Client: The target is a STAS/SEC14 domain-containing protein from Rhodobacterales: MSVDFRILPRRGLVYIRYDGLATVRDSLAAFDRYARHPDCRPGQKQLVDLSRITAYDRDFPKLFELQARKADVFMAEGAQTLVMYYAPTKITQEIAHLVERSWEPFPAVVALVQANEADALALLGQKETSFEELLAAAV

My starting nanobody, numbered sequentially rather than by an antibody scheme, is: QVQLQESGGGLVQPGGSLRLSCAASGDTSSILLIGWYRQSPGKQRELVATISDDGSTFHVYSVKGRFTISRENAKNAWYLQMNSLKPEDTGVYYCHAFTEDFTNSWGQGTQVTVSS

The two are predicted to dock like this:
Amino acid sequence: MSVDFRILPRRGLVYIRYDGLATVRDSLAAFDRYARHPDCRPGQKQLVDLSRITAYDRDFPKLFELQARKADVFMAEGAQTLVMYYAPTKITQEIAHLVERSWEPFPAVVALVQANEADALALLGQKETSFEELLAAAV
Amino acid sequence: QVQLQESGGGLVQPGGSLRLSCAASGDTSSILLIGWYRQSPGKQRELVATISDDGSTFHVYSVKGRFTISRENAKNAWYLQMNSLKPEDTGVYYCHAFTEDFTNSWGQGTQVTVSS
């Protein structure tokens, strides 16, 4: 199972995609790679594509560790970070609700949930109406 | 649905120790995780440590080795043992509970002041 990301530096945006079983352990590993990436910048909007998730774990201590580590990176320079969860299915809505609630202790993050790609992109200030269009246009 | 009450804060000199306590009441069997957070004036609240219902713990780097979160054997009480205190540890410390329905509950906070 995997999670991958692509930084879109000129857009101030990171596209993250999960596939299959979403685990907090894999999320921590992916975030470590992002935090060390030379294009990582504070305040980059996070577009989290949950659409391919089929199951998730309940490792709550690791979840809060993950959110704390993200908040440390996101809070640099005092900015709030927008995290958009794309959750088009029933299971992904459940995951989005869990992660949205897990952000409450961390005021540096504004978490949003959308079930539609175009709505998610519009709220992130992007002109494209699908993730395929967005990723194809990002050069 | 879960109520939390902190105690044990106070004024202490650098290098000193304090033990914070968090007592829970209400639907305490629903608690999945207890955390301690702190907030200095003019700053954002930050995580300090967590302990899950299975005993697993996490401590942020800045307190690791100095602070220890633990649970009372009889349950419904948790502690934050704070050793080698520094002026940077000054703030209001909050107990936090995350429950089975993904609800967050907070205590009212207890002041910790580290000053010579």
């Amino acid at each position: 199972m995997s999670v991958d990301f692509r930084i879109l530096p000129r857009r101030g945006l990171v596209y993250i995609r999960y596939d299959g079983l979403a685990t907090v352990r894999d999320s921590l590993a992916a975030f470590d790679r992002y935090a060390r990436h030379p294009d990582c910048r504070p305040g980059q909007k996070q577009l989290v594509d949950l659409s391919r998730i089929t199951a998730y774990d309940r490792d709550f201590p690791k979840l809060f560790e993950l959110q704390a580590r993200k908040a440390d990176v996101f809070m640099a320079e005092g900015a709030q970070t927008l995290v958009m969860y794309y959750a088009p299915t029933k299971i992904t809505q459940e995951i989005a609700h869990l992660v949205e609630r897990s952000w409450e202790p961390f005021p540096a993050v504004v978490a949003l949930v959308q079930a539609n790609e175009a709505d998610a992109l519009a709220l992130l200030g992007q002109k494209e109406t699908s993730f395929e269009e967005l990723l194809a246009a990002a050069v | 649905q879960v109520q939390l009450q902190e105690s044990g804060g106070g004024l202490v000199q650098p290098g000193g120790s304090l033990r914070l306590s968090c007592a829970a009441s209400g639907d305490t069997s629903s608690i999945l995780l207890i955390g301690w957070y702190r907030q200095s004036p003019g700053k954002q609240r930050e995580l300090v440590a967590t302990i899950s219902d299975d005993g697993s713990t996490f401590h942020v780097y800045s307190v690791k080795g100095r602070f220890t979160i633990s649970r009372e054997n009889a349950k419904n009480a948790w502690y934050l043992q704070m050793n080698s205190l520094k002026p940077e540890d000054t703030g209001v410390y909050y107990c936090h509970a995350f429950t089975e329905d993904f609800t967050n509950s907070w205590g009212q906070g207890t002041q910790v002041t580290v000053s010579s």

Consultant: Every structure and binding effect discussed here is a computational prediction, not a measurement.

Client: The first round is p.Asn104Ser, in CDR3. The binder's Asn104 hydrogen-bonds to the target's Arg101 backbone and to Glu104. What is the expected effect?

Consultant: It is expected to diminish binding greatly. Serine only grazes target Glu104, and the binder shifts. The shorter side chain probably cannot bridge both partners.

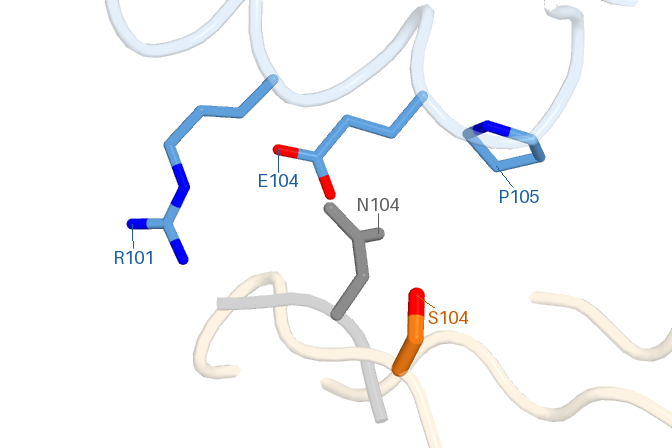
p.Asn104Ser, with the old side chain gray, the new one orange, and target Arg101, Glu104 and Pro105 blue. Throughout, dashed lines are the polar contacts of just the one model drawn; the description keeps to bonds found in a majority of the models.

Client: In CDR2, Phe58 rests against target Glu65. What happens with p.Phe58Tyr?

Consultant: Binding likely stays put. Tyrosine makes the same contact, and its hydroxyl seems to add nothing. The starting design remains the running best.

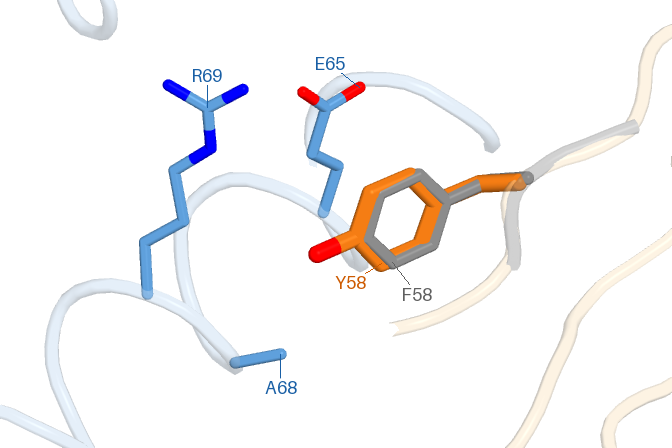
p.Phe58Tyr beside target Glu65, Ala68 and Arg69.

Client: Thr103 in CDR3 has no stable contact with the target. After p.Thr103Asp, is binding more or less avid?

Consultant: More avid, the prediction suggests, and this becomes the running best. Aspartate makes no stable contact either, and binder Asn104 loses its hydrogen bond to target Glu104, so the contacts do not explain the gain.

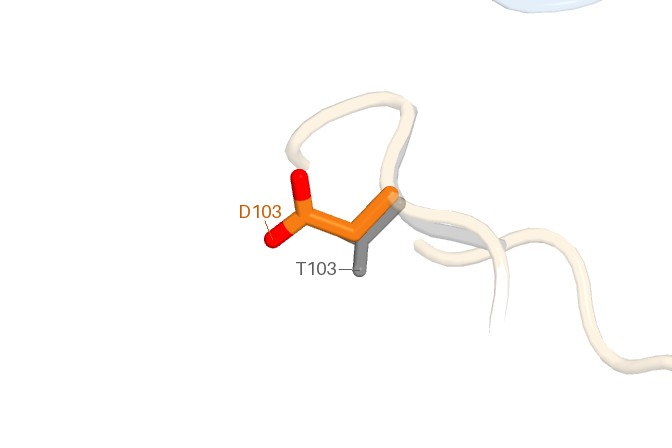
p.Thr103Asp, with no target residue near enough to draw.

Client: Our Asn104 now bonds to the target's Arg101 backbone and leans on its Glu104. Should I order p.Asn104His?

Consultant: Predicted binding is far worse. Histidine keeps both contacts and adds target Pro105, but the binder shifts, and its Leu32 and Leu33 leave target Phe60. The ring may be too bulky for the original fit.

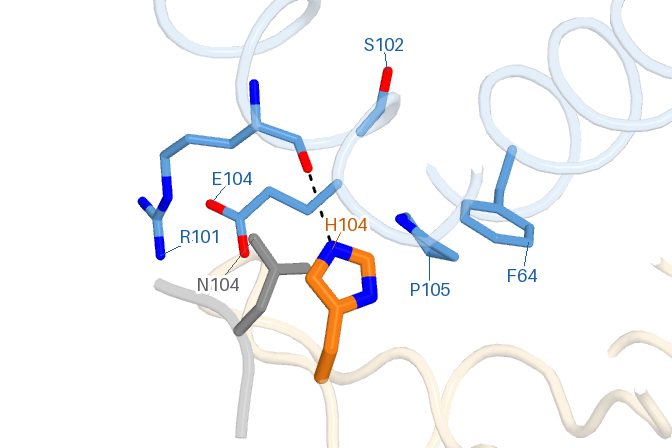
p.Asn104His among target Phe64, Arg101, Ser102, Glu104 and Pro105.

Client: Take that asparagine, with the same contacts, and predict which way p.Asn104Asp shifts affinity.

Consultant: Likely far downward, with no reliable bound arrangement emerging. Aspartate is similar in size, but it cannot donate a hydrogen bond to a backbone carbonyl, and its charge would probably repel target Glu104.

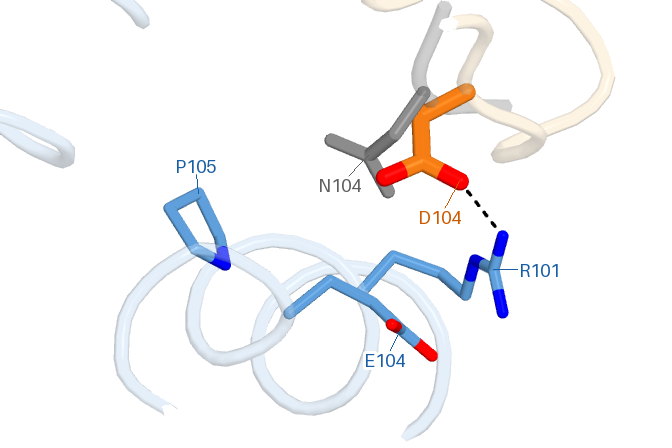
p.Asn104Asp near target Arg101, Glu104 and Pro105.

Client: Thr50 in CDR2 just brushes target Pro61 and Phe64. What do you expect from p.Thr50Ala?

Consultant: Much weaker predicted binding. Alanine has no lasting contact with the target. Losing such a light touch hardly explains so large a drop; perhaps the branched side chain fills space or supports its neighbours.

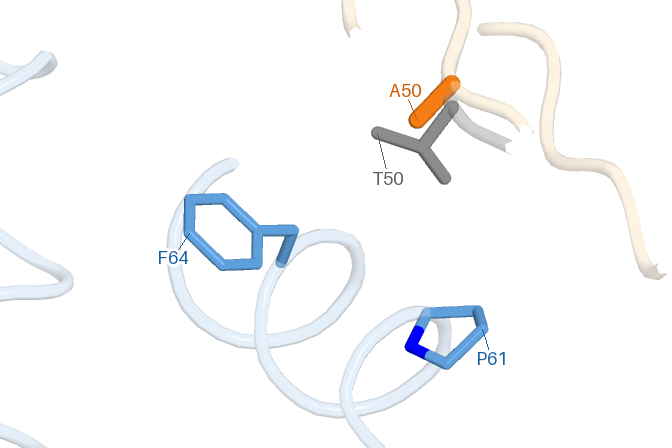
p.Thr50Ala opposite target Pro61 and Phe64.

Client: Ser56, also in CDR2, grazes target Pro61. What happens with p.Ser56Gln?

Consultant: Binding likely goes up, so Gln56 joins Asp103 in the running best. The contacts offer no reason: glutamine finds no consistent partner here, and binder Leu33 loses touch with target Phe60.

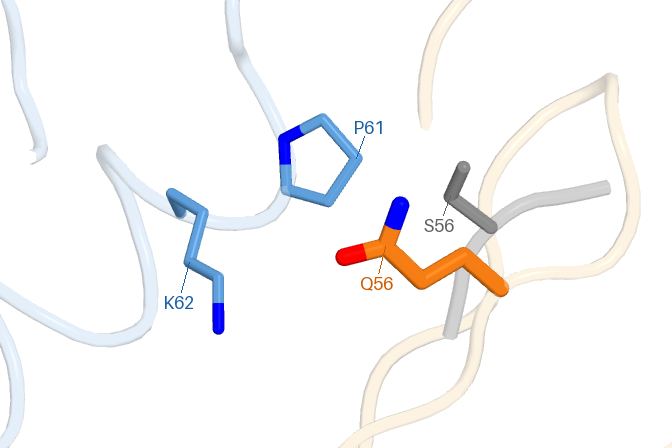
p.Ser56Gln near target Pro61 and Lys62.

Client: Next come p.Phe102Leu and p.Asn104His together. Phe102 in CDR3 lies against target Arg58, Phe60, His97, Leu98 and Arg101, and its backbone bonds to Arg101. Our Asn104 touches target Arg101 and Glu104. More or less avid?

Consultant: Much less avid, by prediction. Leucine loses target Arg58 and His97. Histidine gains contacts, including a hydrogen bond to target Glu104, but binder Phe98 loses target Leu98 and Arg101. Histidine was damaging alone, so leucine need not be to blame.

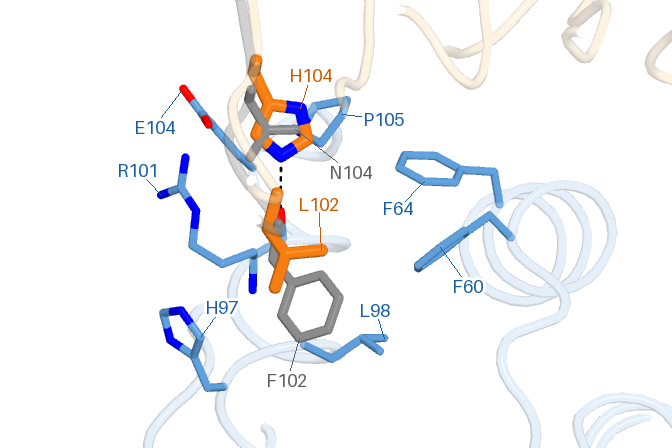
p.Phe102Leu and p.Asn104His with target Phe60, Phe64, His97, Leu98, Arg101, Glu104 and Pro105.

Client: I'm considering p.Phe98Asp with p.Phe102Ser. Phe98, also in CDR3, nestles against target Phe60, Phe64, Leu98 and Arg101, while Phe102 has the contacts just described. Better or worse than the running best?

Consultant: Far worse, in the prediction. The binder docks differently, with aspartate forming a salt bridge to target Lys45 and serine making no regular contact. Two small polar residues presumably cannot cover the hydrophobic patch the rings occupied.

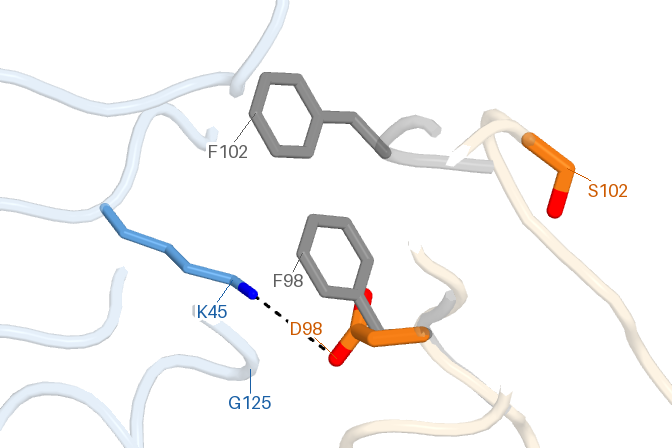
p.Phe98Asp and p.Phe102Ser, with the old binder overlaid on the new pose and target Lys45 and Gly125 drawn.

Client: Now p.Asn104Ser returns, on the design carrying Asp103 and Gln56. The asparagine still bonds to the target's Arg101 backbone and touches its Glu104. Which way does affinity move?

Consultant: Likely downward, though less steeply than before. Serine hydrogen-bonds to target Glu104 but misses the Arg101 backbone, and binder Arg45 loses its bond to the target's Glu104 backbone. Together, the variants suggest this site needs both asparagine's size and its neutral amide.

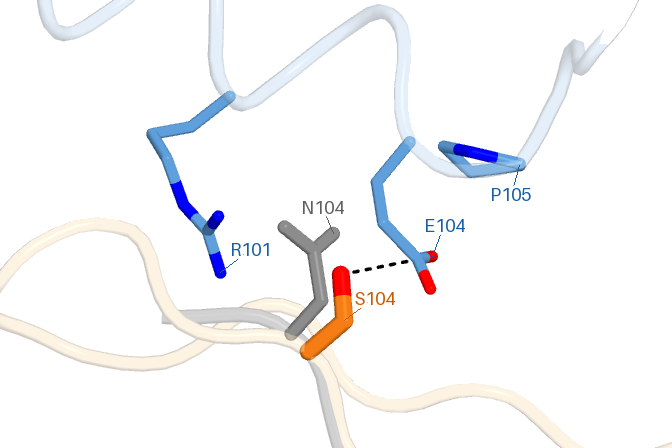
p.Asn104Ser with target Arg101, Glu104 and Pro105.

Client: What is the expected effect of p.Phe98Val alone, replacing the ring that meets target Phe60, Phe64, Leu98 and Arg101?

Consultant: It is expected to diminish binding sharply, and no trustworthy complex is predicted. Valine is hydrophobic, but probably too short to span those residues.

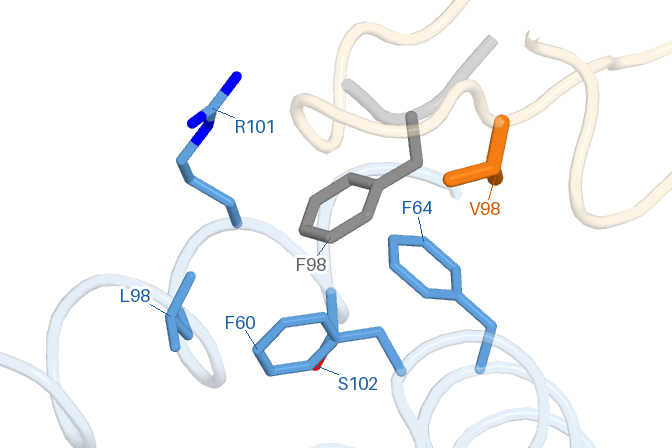
p.Phe98Val facing target Phe60, Phe64, Leu98, Arg101 and Ser102.

Client: And what happens when p.Phe98Ser replaces that ring in the same patch?

Consultant: Binding likely falls a long way, again without a dependable placement. Serine is both small and polar, which supports the inference that this site needs a large nonpolar surface.

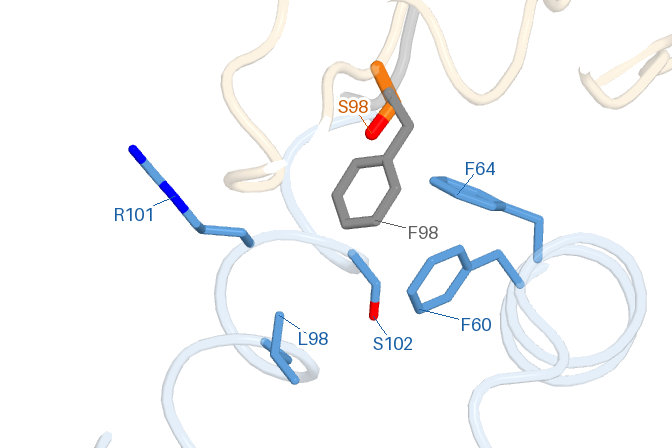
p.Phe98Ser facing target Phe60, Phe64, Leu98, Arg101 and Ser102.

Client: Leu33 in CDR1 touches target Pro61 and Phe64, and Ser52 in CDR2 touches that proline. After p.Leu33Val with p.Ser52Tyr, is binding more or less avid?

Consultant: Far less avid, the model indicates. Valine keeps only target Phe64, while tyrosine spreads over Pro61, Phe64 and Glu65. Binder Phe58 loses that glutamate, and binder Arg45 loses contacts with target Glu104 and Pro105. Tyrosine may crowd the interface, or valine may underfill it; this round cannot separate them.

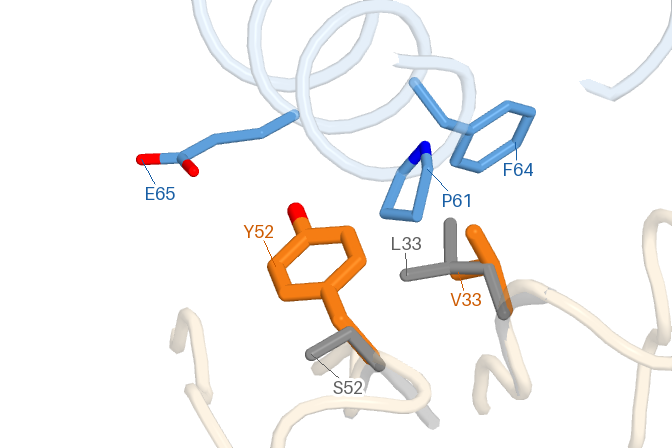
p.Leu33Val and p.Ser52Tyr by target Pro61, Phe64 and Glu65, with the old binder overlaid on the new pose.

Client: Should I order p.Thr50Val with p.Phe102Tyr? Thr50 now has no steady contact, while Phe102 still meets target Arg58, Phe60, His97, Leu98 and Arg101.

Consultant: Predicted binding improves, and both mutations enter the running best. Valine keeps threonine's branched shape and brings a nonpolar surface to target Pro61. Tyrosine gives up target Phe60 but hydrogen-bonds to Arg58. Binder Leu33 regains target Phe60, and binder Phe98 reaches target Ser102. Either mutation, or both, could be responsible.

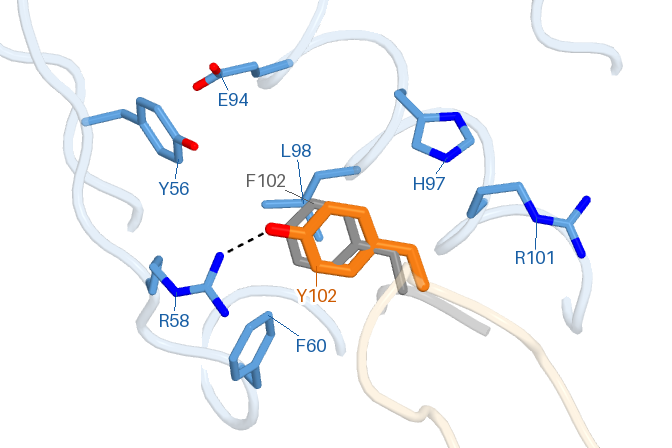
p.Phe102Tyr with target Arg58, Phe60, His97, Leu98 and Arg101 among the residues drawn.

Client: Our Phe98 now contacts target Phe60, Phe64, Leu98, Arg101 and Ser102. Predict the direction for p.Phe98Tyr.

Consultant: Downward; affinity likely drops. Tyrosine keeps most contacts but trades packing against target Leu98 for a hydrogen bond to its backbone. That bond may not repay the cost of burying a hydroxyl in this largely nonpolar site.

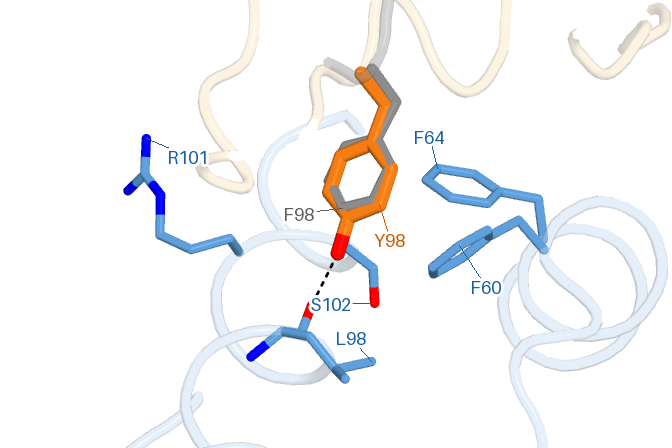
p.Phe98Tyr among target Phe60, Phe64, Leu98, Arg101 and Ser102.

Client: His96 in CDR3 sits against target Phe64 and Pro105. What should I expect from p.His96Tyr?

Consultant: It is expected to diminish binding. Tyrosine keeps both contacts, and binder Glu100 gains a salt bridge to target Arg58. However, framework residues Tyr37, Gln44 and Arg45 lose contacts along the target's loop from Pro105 to Pro107. The larger ring may push that loop and the framework apart.

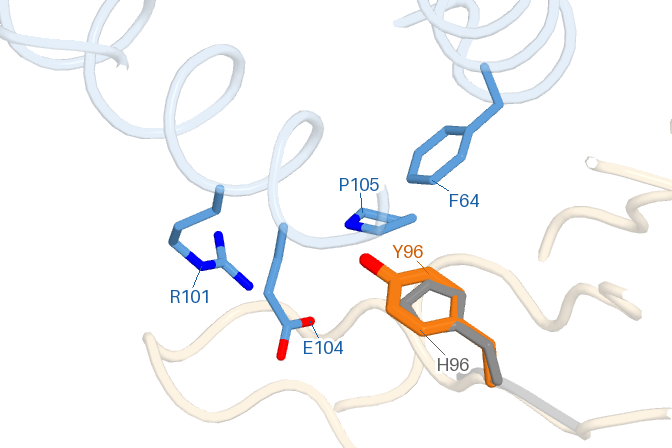
p.His96Tyr with target Phe64, Arg101, Glu104 and Pro105.

Client: Our Tyr102 hydrogen-bonds to target Arg58, lies against His97, Leu98 and Arg101, and bonds to Arg101 through its backbone. What happens with p.Tyr102Val?

Consultant: Binding likely stays about the same, so the running best stands. Valine retains only the backbone bond. Binder Leu47 and Val50 gain contact with target Phe64, and binder His96 bonds to target Glu104, which may offset the losses. A ring here appears dispensable.

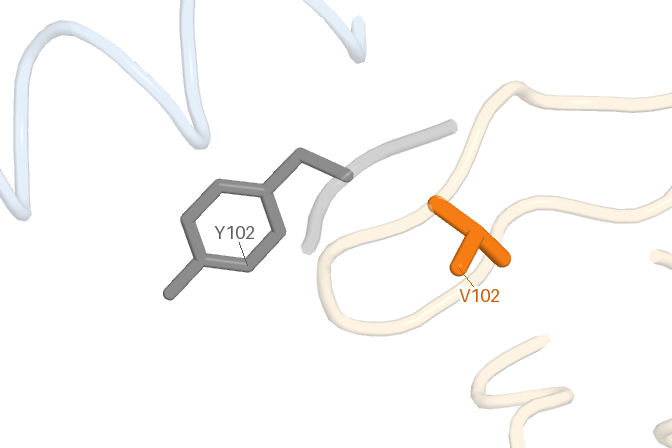
p.Tyr102Val, with the old binder overlaid on the new pose and no target residue near enough to draw.

Client: Which design is best overall?

Consultant: The one carrying p.Thr50Val, p.Ser56Gln, p.Phe102Tyr and p.Thr103Asp. It is predicted to bind far better than the starting design, with a confidently modelled interface: QVQLQESGGGLVQPGGSLRLSCAASGDTSSILLIGWYRQSPGKQRELVAVISDDGQTFHVYSVKGRFTISRENAKNAWYLQMNSLKPEDTGVYYCHAFTEDYDNSWGQGTQVTVSS

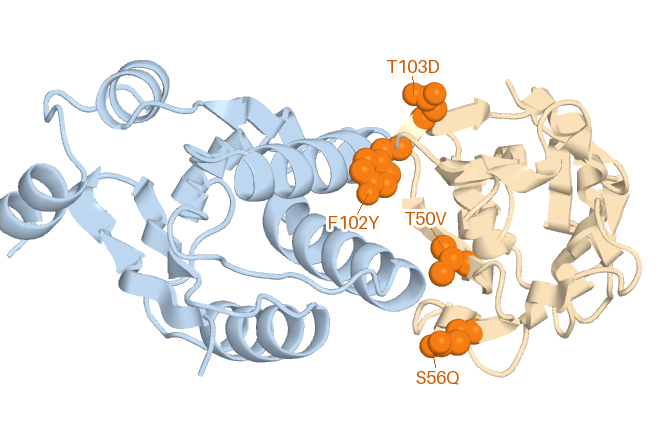
The final complex, with the target pale blue, the binder pale orange and the mutated side chains as orange spheres.

Client: What does this target want from a binder?

Consultant: The predictions favor phenylalanine at binder position 98, covering the target's helical patch of Phe60, Phe64, Leu98 and Arg101. They also favor asparagine at 104, a compact, neutral partner for the target's Arg101 backbone. Every replacement tried at either position lowers predicted binding.

Around that core, they favor histidine over tyrosine at 96 and a branched side chain at 50, with Leu33 and the small Ser52 retained near target Pro61. The binder's framework residues Tyr37, Gln44, Arg45, Leu47 and Trp106 hold the target's Glu104 to Pro107 stretch, though none is tested by mutation. Binder positions 58 and 102 are more forgiving, accepting tyrosine and valine respectively. Asp103 and Gln56 help for reasons the contacts leave unclear, although Gln56 does touch target Pro61 in the final complex.

The predictions argue against shrinking binder position 98 or making it polar, placing an acid or a ring at 104, and trimming 50 to alanine. They also warn against extra bulk that gains local contacts while loosening the rest of the interface.